Researcher: The target is xanthine phosphoribosyltransferase from unclassified Pelagibacteraceae.

Target sequence: MKQVFLSYHDIHTDCIKLAKLIKKKYKPKKLILISRGGLIPGSIIANYLGIQDIDVIALKTYSDRKKNTDIKIFKRIKSEKKLVVIDDLVDSGDTAKIVKDMMPNSKFVVLYAKTSGKKQADLHLYDFKDKDWLVFPWEQD

Starting minibinder: DREARELQEELSYKFRDSGARVFLSRDSDEDKEVSVTIKVLPGETVSDEDLAEIIKQIREIAARNKKFRLEEIAVEN

Backbone model:
């Protein structure tokens, strides 16, 4: 397993690059941040784009509530159009699949994509191999 | 590893305006040997001369670091 180290400067710079692409391609009015990995990148991107309409989703609770509560959340999100969902990394693509099921018209956007999950993201900045272990600057040893 | 993150921070800051993105890596069973990958985004232009200078500076930064030994520098697109 190969550790790949990321600094806060890396994250900030990459988030600005990604935000410019998001603006060009999608012009979103609202961001959905995937807890926890999407919180720091999403905040930087939202600030750059001037977006104040931000929600956070913790996906464990979504799969537990799949019956009746999905309809309410799903409808509110769909009505806002131009919805972009932010996470830091797509690995297996499992998160992306849940997001697309929940919000079929959303765009799932990440900074980094591993080979196995790459096709599940609508937009990403850098590719990594499946054996790469990305060490984010907010993670402890 | 705090020391590895500090070295990555130094590398990323040094090359922040170069058009190239630099990633420090280490095998998880290694202690002192590190590698560097230089990635150039599609649409960015980094001349061969600029790339050679980046590689030279990476070697100089790594040589100053007493904790790590540079194993490899790779260039990817």
């Amino acid at each position: 397993m190969k550790q790949v180290f990321l600094s806060y400067h890396d994250i900030h710079t990459d988030c600005i690059k990604l935000a410019k692409l998001i603006k060009k391609k999608y012009k979103p009015k609202k961001l959905i941040l995937i807890s926890r990995g999407g919180l720091i990148p999403g905040s930087i991107i939202a600030n750059y784009l001037g977006i104040q309409d931000i929600d956070v989703i913790a996906l464990k609770t979504y799969s537990d509530r799949k019956k009746n509560t999905d309809i309410k959340i799903f409808k509110r999100i769909k009505s806002e159009k131009k919805l972009v969902v932010i996470d830091d990394l797509v690995d297996s693509g499992d998160t992306a699949k849940i997001v697309k099921d929940m919000m079929p018209n959303s765009k799932f956007v990440v900074l980094y994509a591993k080979t196995s999950g790459k096709k599940q993201a609508d937009l990403h900045l850098y590719d990594f191999k499946d054996k790469d272990w990305l060490v984010f600057p907010w993670e402890q040893d | 590893d705090r020391e590895a993150r500090e070295l990555q921070e130094e590398l990323s800051y040094k090359f922040r305006d170069s058009g190239a993105r630099v990633f420090l890596s280490r095998d998880s069973d290694e202690d002192k040997e590190v590698s560097v990958t230089i990635k150039v985004l599609p649409g960015e232009t980094v001349s061969d001369e600029d790339l050679a200078e980046i590689i030279k500076q990476i070697r100089e930064i790594a040589a100053r670091n007493k904790k790590f030994r540079l194993e490899e520098i790779a260039v990817e697109n």

Modeller: All structures and outcomes here are computed predictions, untested by experiment.

Researcher: Binder Arg26 lies against target Phe5 and hydrogen-bonds to Gln3 through both backbone and side chain. What does R26L do?

Modeller: It ranks about the same, so arginine stays. Leucine keeps the backbone bond and the Phe5 contact, suggesting that the side-chain bond is dispensable.

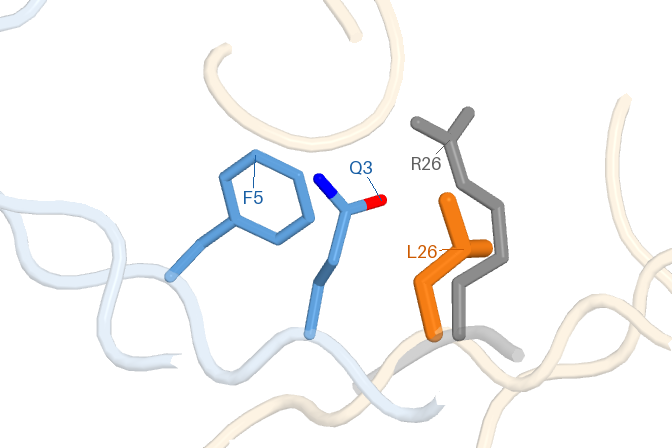
R26L, with the old side chain gray, the new one orange, and target Gln3 and Phe5 blue. These views use one predicted model apiece and draw its polar contacts as dashes; the text goes by what most predictions agree on, which may be fewer bonds.

Researcher: On the binder's first helix, Gln8 touches target Phe5 and hydrogen-bonds to Asp10. What about Q8R?

Modeller: The modelled interaction gets much weaker. Arginine contacts target Phe5 and Leu6 but forms no salt bridge to replace the Asp10 bond. Its long, charged side chain may fit poorly here.

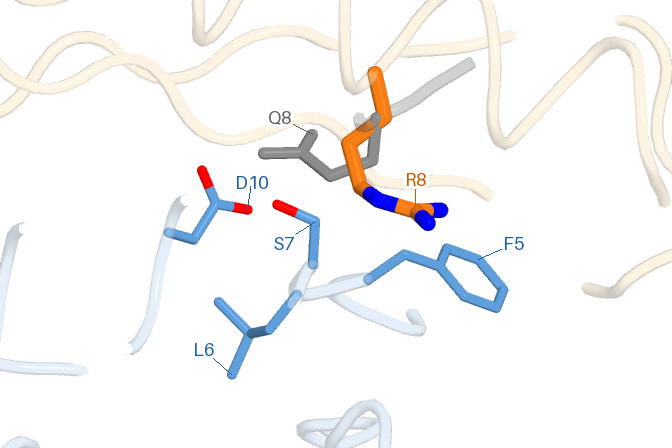
Q8R beside target Phe5, Leu6, Ser7 and Asp10.

Researcher: R21V and F23V change the binder's first strand. Arg21 forms salt bridges with target Asp10 and Asp14, while Phe23 rests on target Val4, Leu6, Tyr126 and Phe128.

Modeller: This variant ranks far lower, and the calculation cannot place it reliably on the target. Valines may be too small to cover this surface, though neither mutation can be blamed alone.

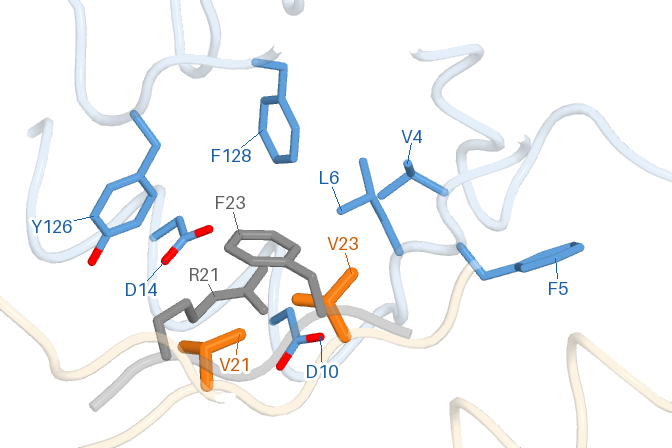
R21V and F23V with target Val4, Leu6, Asp10, Asp14, Tyr126 and Phe128.

Researcher: And A4N, where the binder's helical alanine meets target Phe5?

Modeller: It underperforms in silico. Asparagine still touches the ring, but a polar amide is probably a poorer partner for it.

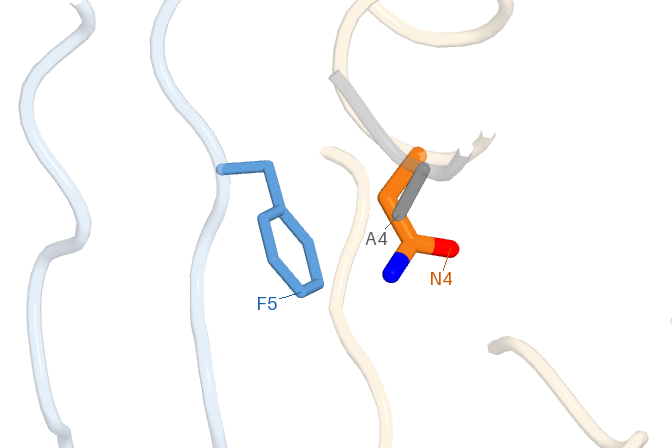
A4N next to target Phe5.

Researcher: Binder Ser12 hydrogen-bonds to target Asp10, which also pairs with binder Arg21. How do S12A and R21Y fare together?

Modeller: They score below the starting design. Alanine touches target His9, and tyrosine lies against Leu6 and Asp10. The serine's bond and the arginine's salt bridges disappear, which may contribute.

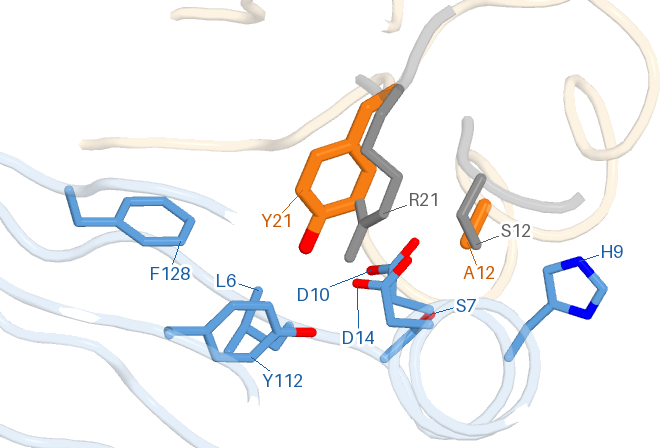
S12A and R21Y near target Leu6, His9, Asp10 and Asp14.

Researcher: What if R26W replaces the arginine beside target Gln3 and Phe5?

Modeller: The calculation disfavors it. Tryptophan keeps the same backbone bond and Phe5 contact as the tolerated leucine, so those contacts don't explain the drop.

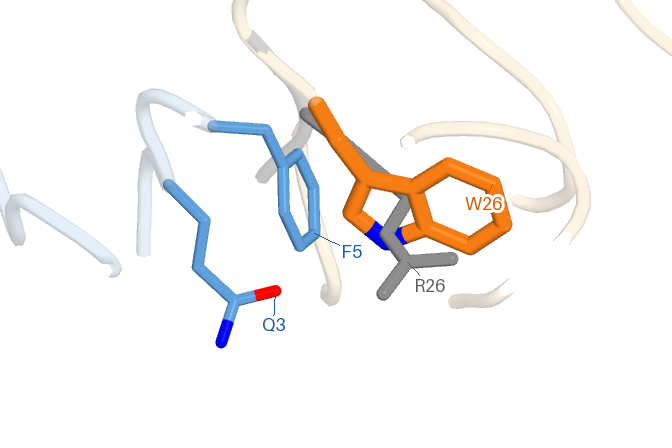
R26W with target Gln3 and Phe5.

Researcher: Arg5, on the binder's helix, forms a salt bridge with target Asp141. What happens with R5K?

Modeller: The modelled interaction gets stronger, making this the best design so far. Lysine keeps the bridge and adds a hydrogen bond to the backbone of target Glu139, while binder Glu9 gains one to the backbone of target Tyr8. The shorter cation may let the helix settle more snugly.

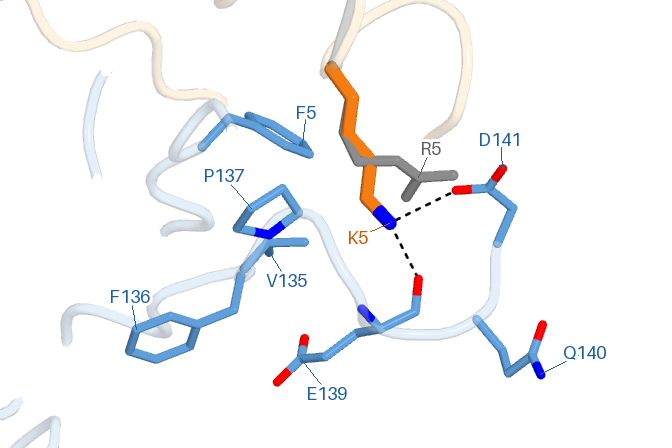
R5K among target Phe5, Glu139, Gln140 and Asp141.

Researcher: With Lys5 carried forward, how does R26H do at the contact with target Gln3 and Phe5?

Modeller: It scores far below the best design so far. Histidine retains the backbone bond and Phe5 contact, but loses the side-chain bond. Binder Lys5 also lets go of target Glu139 and Asp141, so the effect may spread along the interface.

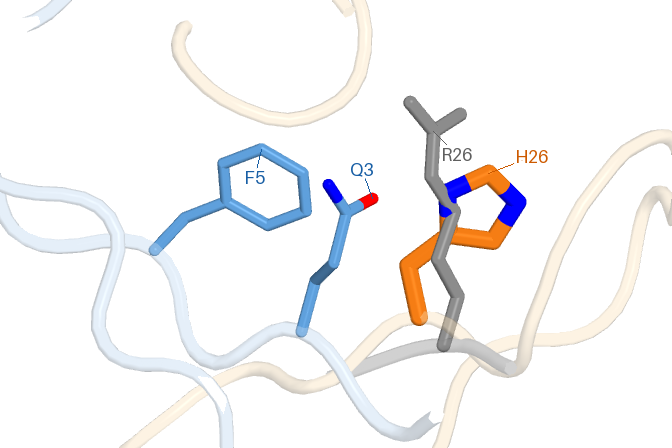
R26H beside target Gln3 and Phe5.

Researcher: R26Y changes that same arginine, and comes with K39N on the binder's second strand, where lysine hydrogen-bonds to the backbone of target Asp127.

Modeller: The pair is strongly disfavored by the calculation. Tyrosine keeps the Gln3 backbone bond and Phe5 contact, while asparagine trades Asp127 for target Tyr126. Binder Lys5 again loses its polar links, a possible cause that cannot be assigned to either mutation.

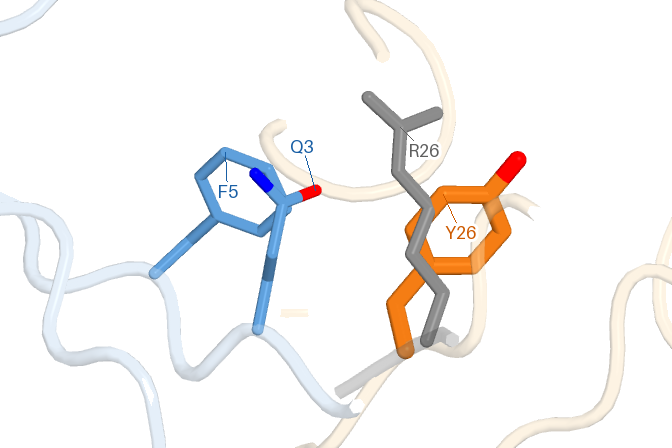
R26Y near target Gln3 and Phe5.

Researcher: What about K5V with R21D? The lysine holds target Glu139 and Asp141, and the arginine pairs with Asp10 and Asp14.

Modeller: That variant ranks lower. Valine only touches target Gln140. Aspartate bonds with target Lys17 and Tyr126 but sits near Asp14. Repulsion there and the lost salt bridges plausibly outweigh the gains.

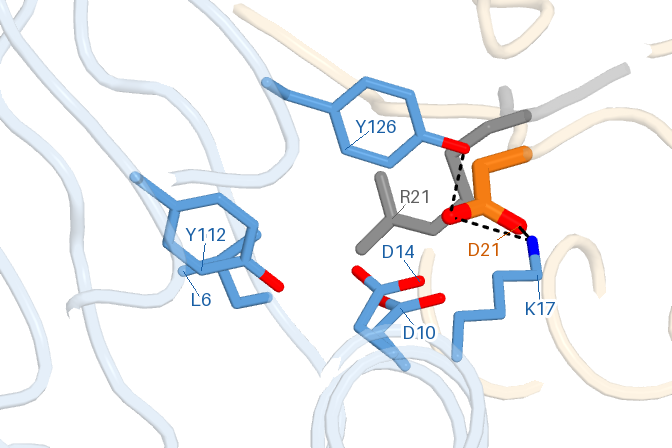
R21D among target Asp10, Asp14, Lys17 and Tyr126.

Researcher: Asp27, on the binder's first strand, only grazes target Met1 and Lys2. Does D27E matter?

Modeller: The ranking is essentially unchanged, and the mutation isn't kept. Glutamate stays just as peripheral, probably leaving its extra length unused.

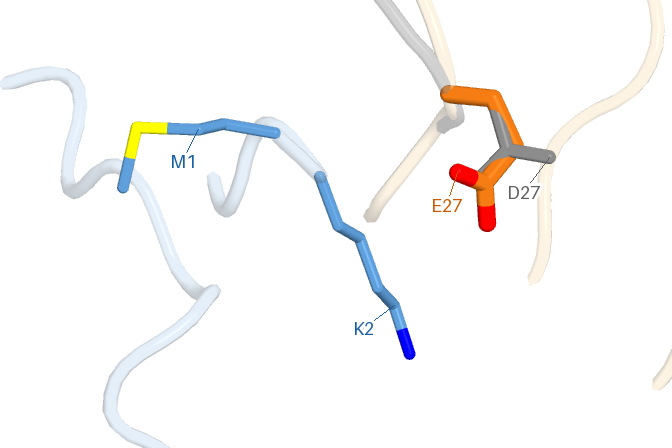
D27E with target Met1 and Lys2.

Researcher: Binder Asp1 now touches target Phe5 and Asp141. What if D1Y accompanies R21I, which replaces the arginine bridging target Asp10 and Asp14?

Modeller: The variant scores about level and isn't adopted. Tyrosine adds contact with target Val135, while isoleucine touches Tyr126 and forms no salt bridges. Either those bridges are dispensable or gains elsewhere offset them.

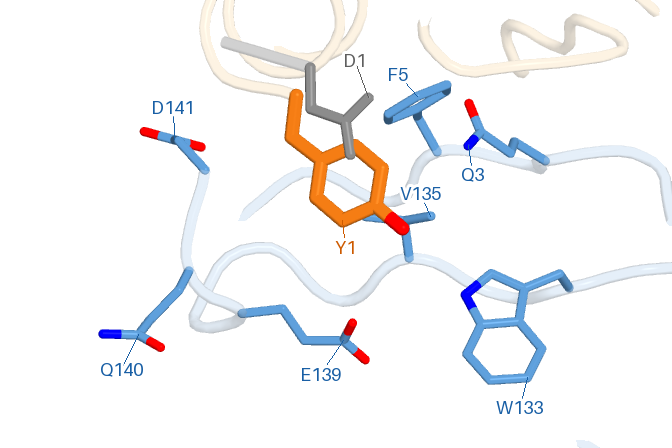
D1Y near target Phe5, Val135 and Asp141.

Researcher: And R26I, back on the strand alongside target Gln3 and Phe5?

Modeller: It underperforms by a wide margin in silico. Isoleucine keeps the same partners as leucine, but the binder's helix loses contacts with target Ser7 and Tyr8. Branching near the backbone may shift the fit, although the leucine variant also differs in having Arg5.

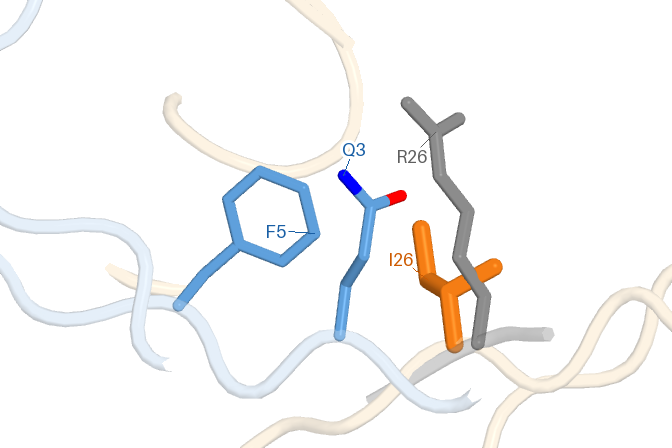
R26I alongside target Gln3 and Phe5.

Researcher: Binder Gln8 now lies along target Phe5, Leu6 and Ser7 and bonds to Asp10, while binder Asp27 skims target Met1 and Lys2. What do Q8Y and D27K do?

Modeller: The modelled interaction becomes far weaker. Tyrosine keeps glutamine's partners and adds a bond to the Phe5 backbone, and lysine remains marginal. However, binder Lys5 loses target Glu139 and Asp141, so accommodating the ring may carry a cost elsewhere. The mutations' effects aren't separated.

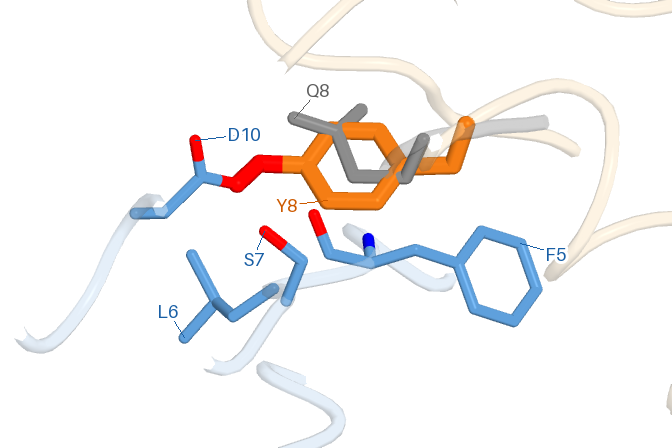
Q8Y with target Phe5, Leu6, Ser7 and Asp10.

Researcher: How about A4V with Q8M? Both old residues touch target Phe5, and the glutamine has that bond to Asp10.

Modeller: This variant outperforms the best design so far in silico and takes its place. Valine meets Phe5, and methionine lies along target Phe5, Leu6 and Ser7 without the Asp10 bond. Nonpolar coverage around the ring probably helps, though neither mutation earns the credit alone.

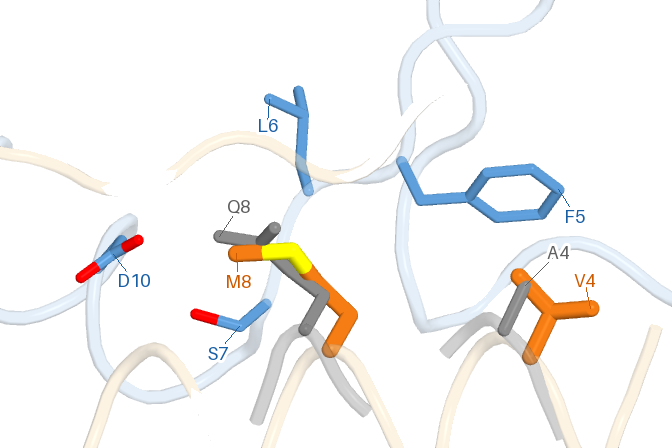
A4V and Q8M beside target Phe5, Leu6, Ser7 and Asp10.

Researcher: Building on that, what of V40P with L41F? Binder Val40, on the second strand, has no lasting target contact, and Leu41 in the following loop touches target Tyr126.

Modeller: They rank lower. Proline brushes Tyr126, while phenylalanine moves to target Lys17 and Leu125. Binder Lys5 loses its partners too. Proline might distort the strand, or the larger ring might displace the binder.

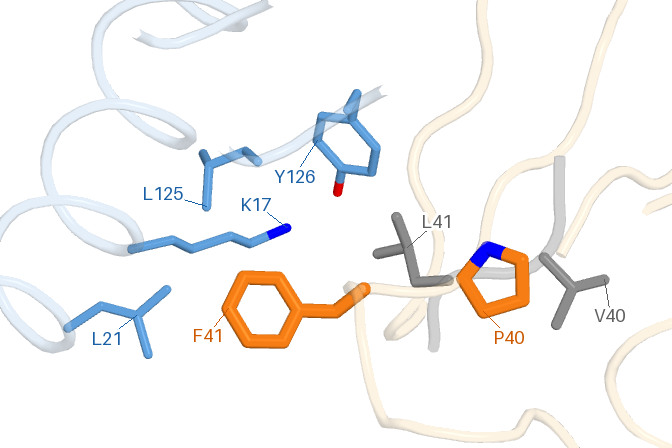
V40P and L41F near target Lys17, Leu125 and Tyr126.

Researcher: Binder Ser12 now hydrogen-bonds to target Ser7. What does S12A do alone?

Modeller: It scores much the same, so serine stays. Alanine makes only glancing contact with target Ser7, His9 and Asp10. The hydroxyl seems unnecessary, which points toward R21Y in the earlier pair, though the surrounding sequence differs.

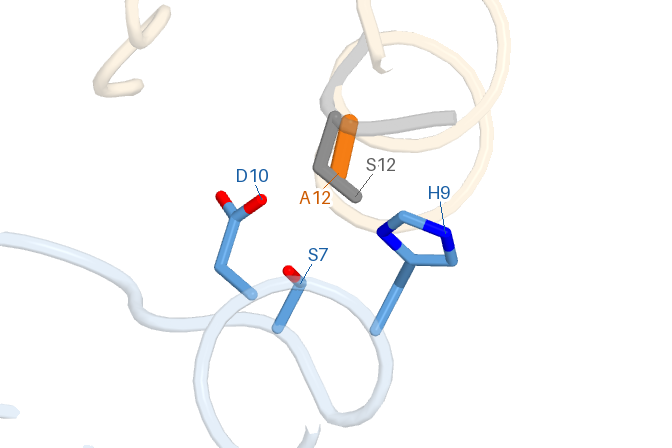
S12A with target Ser7, His9 and Asp10.

Researcher: Pro42, in the binder's loop, rests against target Tyr126. What about P42F?

Modeller: It is disfavored by the calculation. Phenylalanine finds no consistent contact with the target, so proline's compact, rigid ring may suit this loop better.

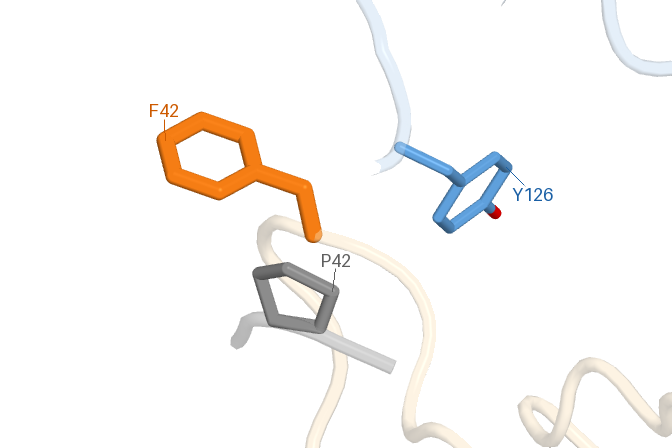
P42F and target Tyr126.

Researcher: Which design comes out best overall?

Modeller: The one carrying A4V, R5K and Q8M. It ranks far higher than the start, with a confidently predicted interface.

Final sequence: DREVKELMEELSYKFRDSGARVFLSRDSDEDKEVSVTIKVLPGETVSDEDLAEIIKQIREIAARNKKFRLEEIAVEN

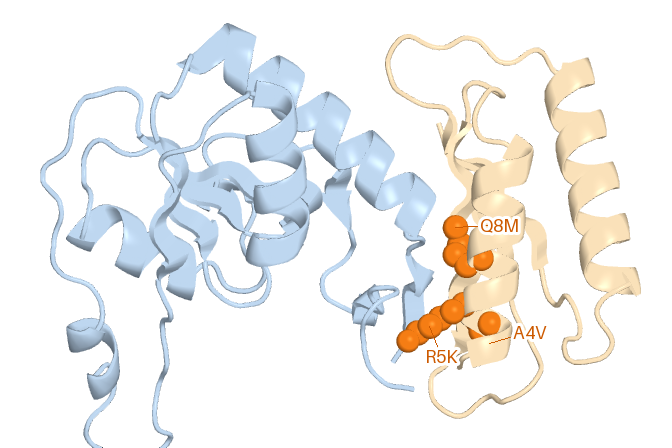
The final complex, with the target pale blue, the binder pale orange and the changed side chains as orange spheres.

Researcher: What does this target want from a binder?

Modeller: The predictions favor a strand that pairs with the target's N-terminal strand, through backbone bonds from binder Leu24 and Arg26 to target Phe5 and Gln3. Beside it, a helix covers target Phe5 with nonpolar side chains, here the binder's Val4 and Met8 together. At binder position 5, lysine is preferred to arginine for reaching the target's acidic tail.

Binder Phe23 covers target Val4, Leu6 and Phe128, and binder Arg21 meets target Asp10 and Asp14. Neither is changed alone, so their separate importance is uncertain, and isoleucine at 21 is tolerated alongside D1Y. Binder positions 12 and 27 accept conservative changes.

On the binder, the predictions argue against asparagine at 4, arginine at 8, aromatic rings or isoleucine at 26, phenylalanine in place of Pro42, and shrinking both 21 and 23 to valine. Several lower-ranking variants keep their local contacts while binder Lys5 loses its hold on target Glu139 and Asp141, so each mutation needs judging across the whole modelled interface.